Researcher: The binder covers a helix and the neighbouring loops on the DAC domain of DisA, the DNA integrity scanning protein of Corynebacterium efficiens. This surface mixes hydrophobic side chains with charged ones.

The target sequence is: VHTMRDTLQRLAPGTPLRDGLDRIVRGHTGALIVLGDEENVTSICDGGFEFDVTFAATRLRELCKMDGAVVLSSDGERIKRANVQLIPSPSWPTQESGTRHRSAERTALQTGVPVIAVSESQNTITLYVEGKSHILEEP

The starting minibinder, 71 residues long, is: GKAELLALIAQDLARVSSLVARNLELMERLADPKTGGAGKADARRRIRETQQSIKDTLEEFDALEEMVRAQ

The two are predicted to dock like this:
Amino acid sequence: VHTMRDTLQRLAPGTPLRDGLDRIVRGHTGALIVLGDEENVTSICDGGFEFDVTFAATRLRELCKMDGAVVLSSDGERIKRANVQLIPSPSWPTQESGTRHRSAERTALQTGVPVIAVSESQNTITLYVEGKSHILEEP
Amino acid sequence: GKAELLALIAQDLARVSSLVARNLELMERLADPKTGGAGKADARRRIRETQQSIKDTLEEFDALEEMVRAQ
Repeated sequence: VHTMRDTLQRLAPGTPLRDGLDRIVRGHTGALIVLGDEENVTSICDGGFEFDVTFAATRLRELCKMDGAVVLSSDGERIKRANVQLIPSPSWPTQESGTRHRSAERTALQTGVPVIAVSESQNTITLYVEGKSHILEEP
Repeated sequence: GKAELLALIAQDLARVSSLVARNLELMERLADPKTGGAGKADARRRIRETQQSIKDTLEEFDALEEMVRAQ
């Protein structure tokens, strides 16, 4: 079970994942990142490529440029897939207006796995988990 | 030595960035409704090749980092 509290701790400034997100924000490229490769995540992934490489902040930034989603392993140590189209059921509610953020919210609701959306236009990092959303504070 | 390994790592990062850009160009070609069937098949093949090259480069990157750590 993934909670907002536990997930925010994993995203604390200074962690490799947070460093990657900060790099993506500075590069203004946007991102959609799923923080787990559980079966219910895999079942809603369409296309993409299985890279399965060791996580690094610079690798995350580069792979997020390829449109679609990047899927990390549940422990965050691997970048499993990139360039993935997420197809959550449209029956899951969303209050978001943008396609990326709508997909992120629905995916998090459907799978229970945390999802991050980075807005290139607003320079925000939004975390969806536990049926909640949270915009990360600037460090 | 260590300096040579670090230079190779920097080259691999630059190569990944270049391959990602090429992959995006190919995906735009694949999505273009004006691209014919043969052009789509060519783009799909080149996308697979490009993504495999990215994976190979990242695996080389992992090996180089291990060698640096071992020194």

How do they fit together?

Modeller: The binder's first helix lies against target Glu62, Lys65 and Met66, while its second covers target Phe49, Phe51, Val53 and Arg59. However believable, all structures and binding effects here are computed, not measured. Each variant is compared with the reference, the best design so far.

Researcher: What does L58R do in the second helix?

Modeller: It is expected to reduce affinity greatly. Binder Leu58 rests against target Val53, Arg59 and Leu63, and the variant cannot be placed reliably. Arginine probably brings charge into a greasy site, beside an arginine that would repel it.

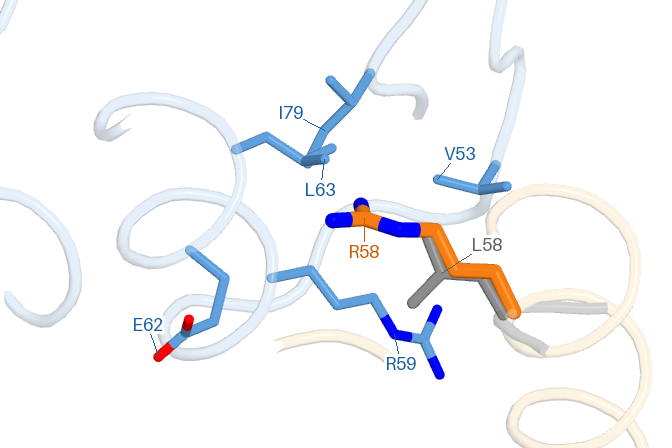
L58R overlaid on the reference pose near target Val53, Arg59 and Leu63, with the old side chain gray, the new one orange and target residues blue. Here and below, any dashes link polar atoms that lie close in one sampled model; some don't hold up in repeat predictions, and the text doesn't count them.

Researcher: And K55E, a turn earlier?

Modeller: The predicted effect is negative. Binder Lys55 lies along target Phe49 and Phe51 and hydrogen-bonds to the Phe51 backbone. Glutamate cannot donate such a bond, which may matter, though its own contacts are uncertain.

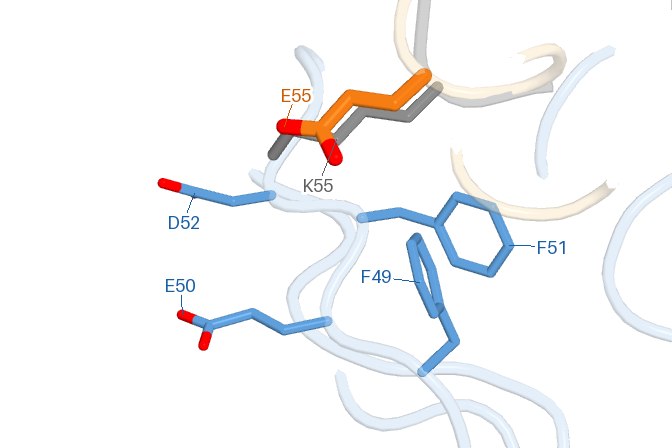
K55E overlaid on the reference pose, beside target Phe49, Glu50, Phe51 and Asp52.

Researcher: How does L58P/D62Y fare?

Modeller: It underperforms in silico, with no dependable bound arrangement. Proline tends to disrupt helices, while tyrosine cannot reproduce the salt bridge from binder Asp62 to target Arg59. Either mutation could be responsible.

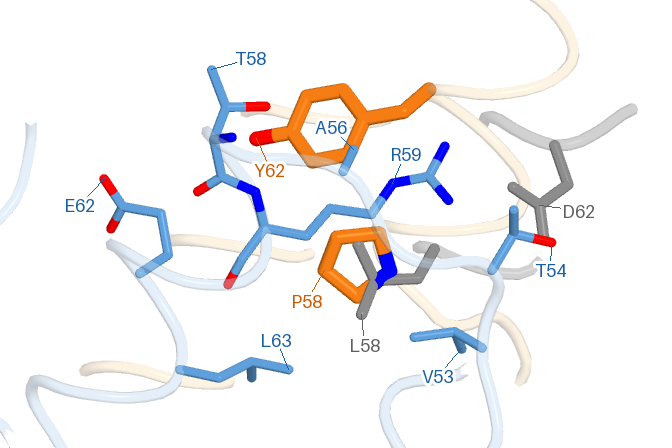
L58P/D62Y on the reference pose, near target Val53, Thr54 and Arg59.

Researcher: What about K55M?

Modeller: The calculation disfavors it and leaves its placement unsettled. Methionine offers a long, flexible chain to the target phenylalanines but lacks lysine's amino group, suggesting that length alone is insufficient in this design.

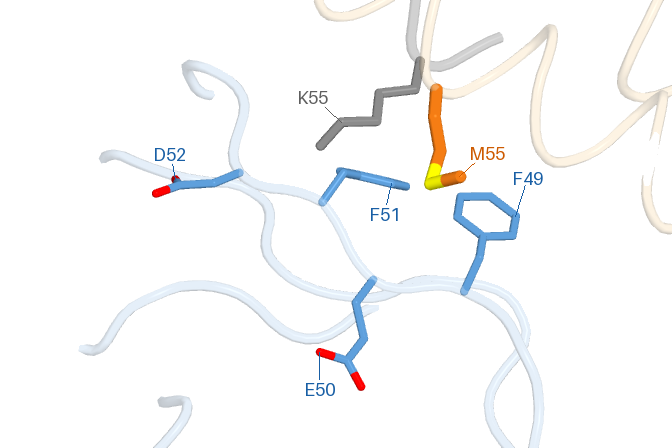
K55M beside target Phe49, Glu50, Phe51 and Asp52.

Researcher: In the first helix, what comes of V20G?

Modeller: It is expected to hurt badly. Binder Val20 nestles against target Lys65 and Met66. No trustworthy complex emerges with glycine, which presumably removes that packing and loosens the helix.

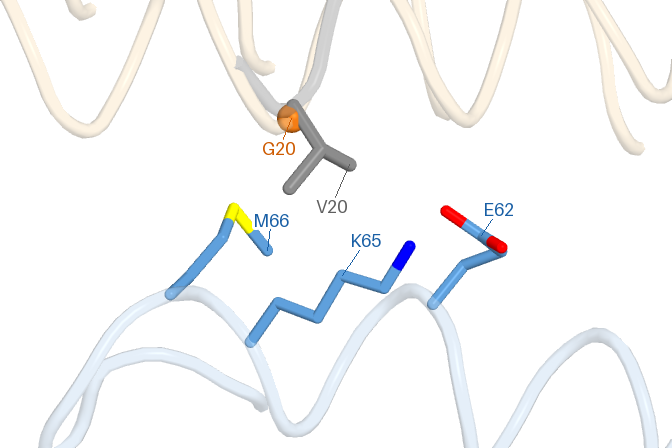
V20G on the reference pose, facing target Glu62, Lys65 and Met66.

Researcher: And I54L/L58Q together?

Modeller: The pair is strongly disfavored by the calculation. Binder Ile54 touches target Phe51 in the reference, but the variant's contacts are unresolved. Polar glutamine in Leu58's hydrophobic site is a plausible cause, although the reshaped side chain at 54 may contribute.

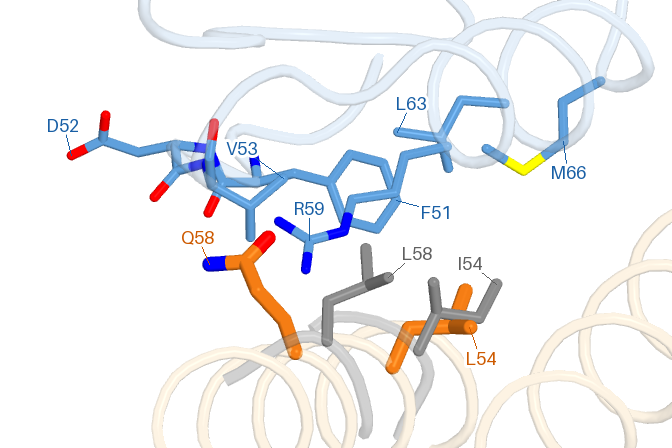
I54L/L58Q on the reference pose, near target Phe51, Val53 and Leu63.

Researcher: How does K55Y compare?

Modeller: It underperforms by a wide margin in silico. A ring might seem suited to target Phe49 and Phe51, yet no convincing fit appears. Tyrosine may be too bulky for the space lysine occupies.

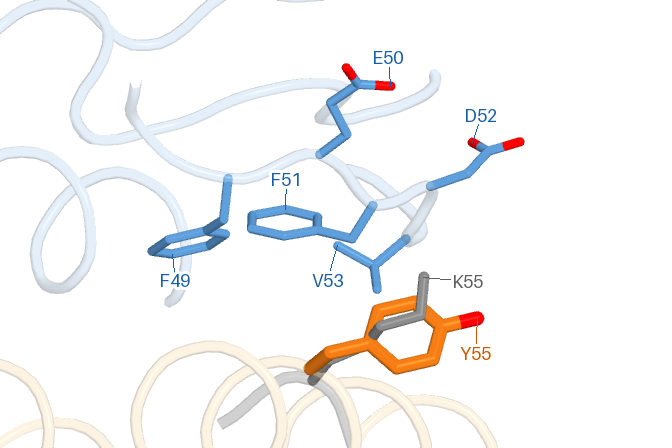
K55Y beside target Phe49, Phe51 and Val53.

Researcher: What happens with Q51W/D62Q?

Modeller: The predicted effect is sharply negative. Binder Gln51 contacts both target phenylalanines and hydrogen-bonds to target Asn83, while binder Asp62 bonds to target Thr54 and Arg59. Tryptophan may crowd its site and glutamine removes a charge, but their effects cannot be separated and the new geometry is unclear.

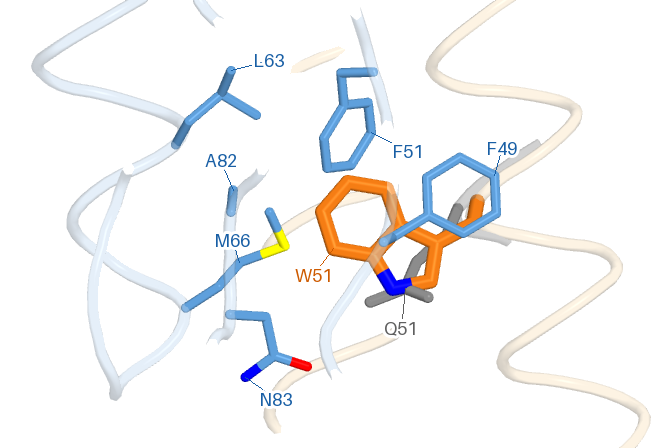
Q51W on the reference pose, near target Phe49, Phe51 and Asn83.

Researcher: What is the outcome for V20R?

Modeller: It is expected to reduce affinity severely, and no clear binding mode results. Replacing compact valine with a long, positive side chain next to target Lys65 could cause both crowding and repulsion.

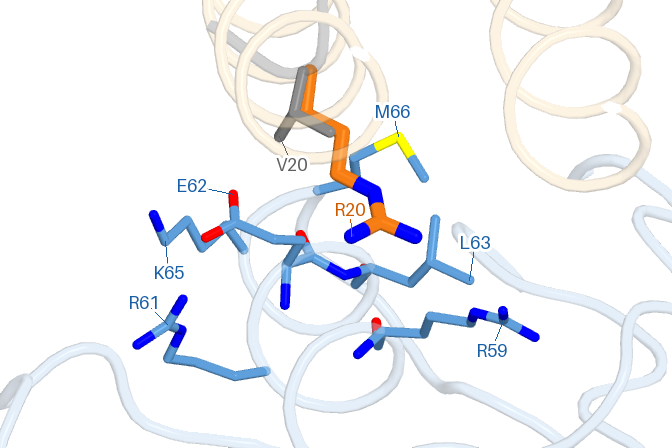
V20R on the reference pose, near target Glu62, Lys65 and Met66.

Researcher: And I54A/L58R?

Modeller: This variant is heavily disfavored by the calculation, and its position on the target is uncertain. Alanine would offer target Phe51 less surface, but L58R alone already carries a large penalty, so alanine's share is unknown.

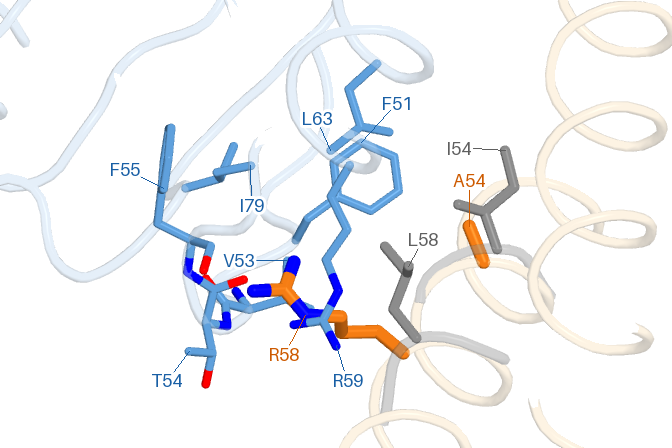
I54A/L58R on the reference pose, near target Phe51, Arg59 and Leu63.

Researcher: Where does Q51L/K55N land?

Modeller: It is expected to hurt considerably. Leucine cannot make glutamine's hydrogen bond to target Asn83, and asparagine has less reach than lysine along the phenylalanines. Without a reliable structure, both remain possible explanations.

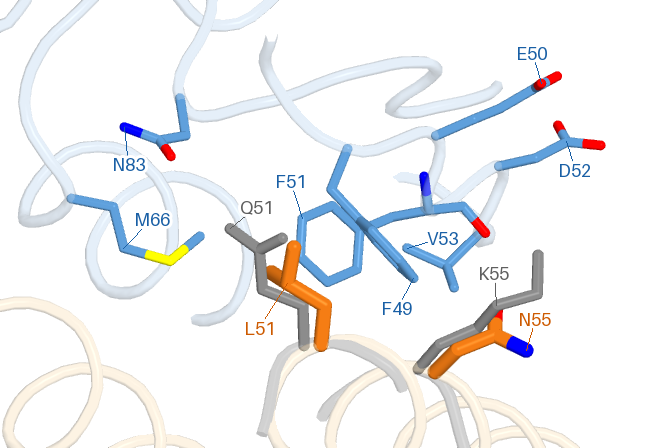
Q51L/K55N on the reference pose, near target Phe49, Phe51 and Asn83.

Researcher: What does L24N do in the first helix?

Modeller: It is expected to enhance affinity greatly, and this variant becomes the reference. Binder Leu24 simply leans on target Met66. Asparagine keeps that contact and adds a hydrogen bond to the backbone of target Lys65. Binder Asn23 also gains a bond to target Asn83, while binder Gln51 loses its own. The benefit probably comes from a short amide satisfying a backbone group that leucine cannot.

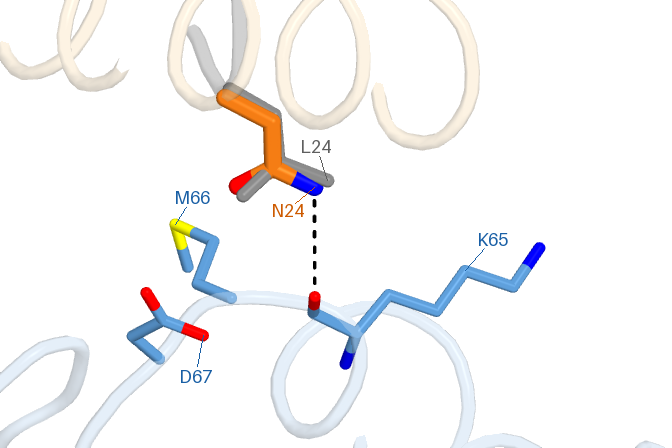
L24N beside target Lys65, Met66 and Asp67.

Researcher: What about S17G/E59Y, one mutation in each helix?

Modeller: The pair outperforms the reference in silico, so both are carried forward with L24N. Binder Ser17 hydrogen-bonds to target Glu62, which glycine only grazes. Binder Glu59 hardly reaches target Val53, whereas tyrosine packs against it and bonds to the backbone of target Asp52. The contacts point toward tyrosine, but neither mutation is assessed alone.

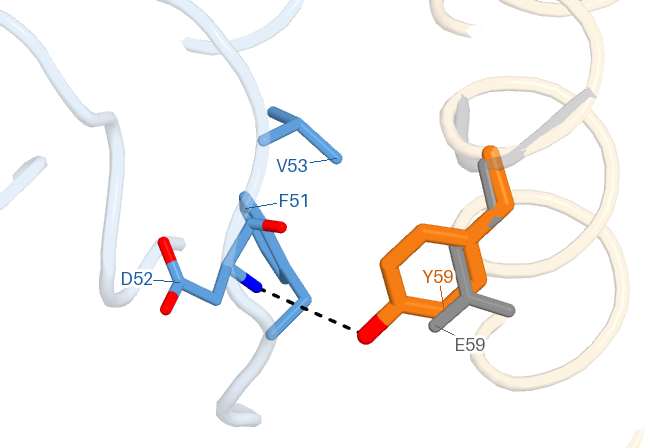
E59Y beside target Phe51, Asp52 and Val53.

Researcher: And F61M, in the second helix?

Modeller: The predicted effect is positive, and the mutation joins the reference. Both side chains lie against target Arg59, and binder Tyr59 loses its backbone bond to target Asp52, so the contacts do not explain the gain.

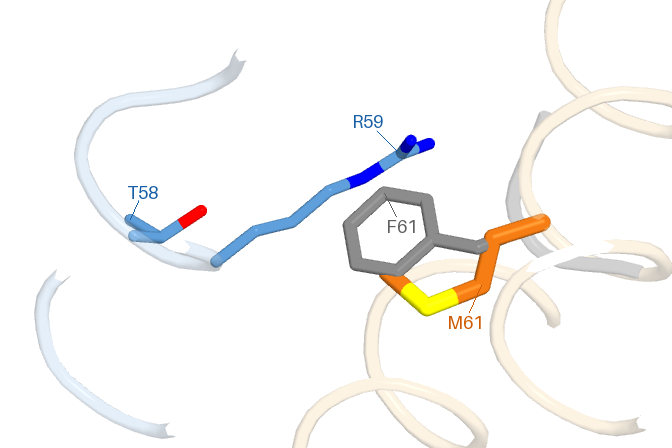
F61M beside target Thr58 and Arg59.

Researcher: How does K55V fare?

Modeller: Predicted affinity is essentially unchanged, so lysine stays. Both residues contact target Phe49 and Phe51. Binder Tyr59 regains its bond to target Asp52 but loses contact with Phe51. In this reference, Lys55 already lacks its original backbone bond, which may make it easier to replace than in the starting design.

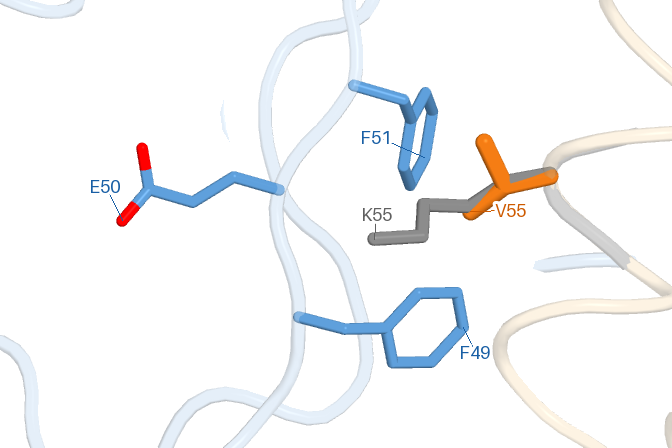
K55V beside target Phe49, Glu50 and Phe51.

Researcher: What follows from I54W?

Modeller: It is strongly disfavored by the calculation. Binder Ile54 now rests on target Phe49, and tryptophan additionally reaches target Leu63 and Met66. Binder Lys55 gains a bond to the backbone of target Glu50. However, binder Leu58 loses contact with Leu63, and binder Gln51 loses the bond to target Asn83 that is back in the reference. The large ring seems to make its contacts at its neighbours' expense.

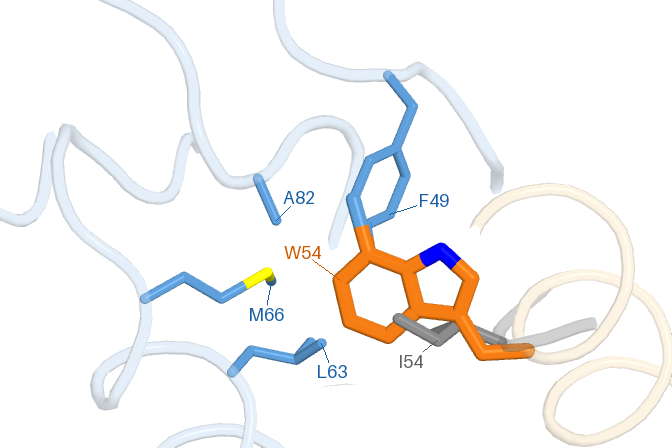
I54W among target Phe49, Leu63, Met66 and Ala82.

Researcher: Which design is best overall?

Modeller: The one carrying S17G/L24N/E59Y/F61M. It far outperforms the start in silico, and its interface is predicted with confidence.

Its sequence is: GKAELLALIAQDLARVGSLVARNNELMERLADPKTGGAGKADARRRIRETQQSIKDTLYEMDALEEMVRAQ

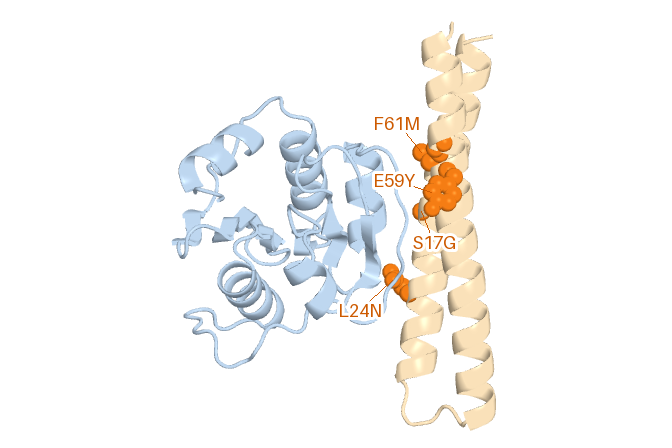
The whole final complex, with the target pale blue, the binder pale orange and side chains that differ from the start as orange spheres.

Researcher: So what does this target want from a binder?

Modeller: The predictions favor moderately sized hydrophobic residues at the centre: binder Leu58 against target Phe51, Val53, Arg59 and Leu63, binder Ile54 against target Phe49, and binder Val20 against target Lys65 and Met66. Methionine is preferred to phenylalanine at binder position 61, and lysine or valine serves at 55 in the final design. Binder Tyr59 covers target Phe51 and Val53, though it is supported only together with Gly17.

Around that centre, they favor polar side chains with specific partners. Binder Asn24 bonds to the target Lys65 backbone, and binder Asn23 and Gln51 bond to target Asn83. Binder Asp62 and Glu65 pair with target Arg59, with Asp62 also reaching target Thr54 and Arg78.

They disfavor arginine at binder position 58, glycine or arginine at 20, and large rings at 54 or 55, along with glutamate or methionine at 55 in the starting design. Paired mutations that replace Gln51, Leu58 or Asp62 are also expected to hurt.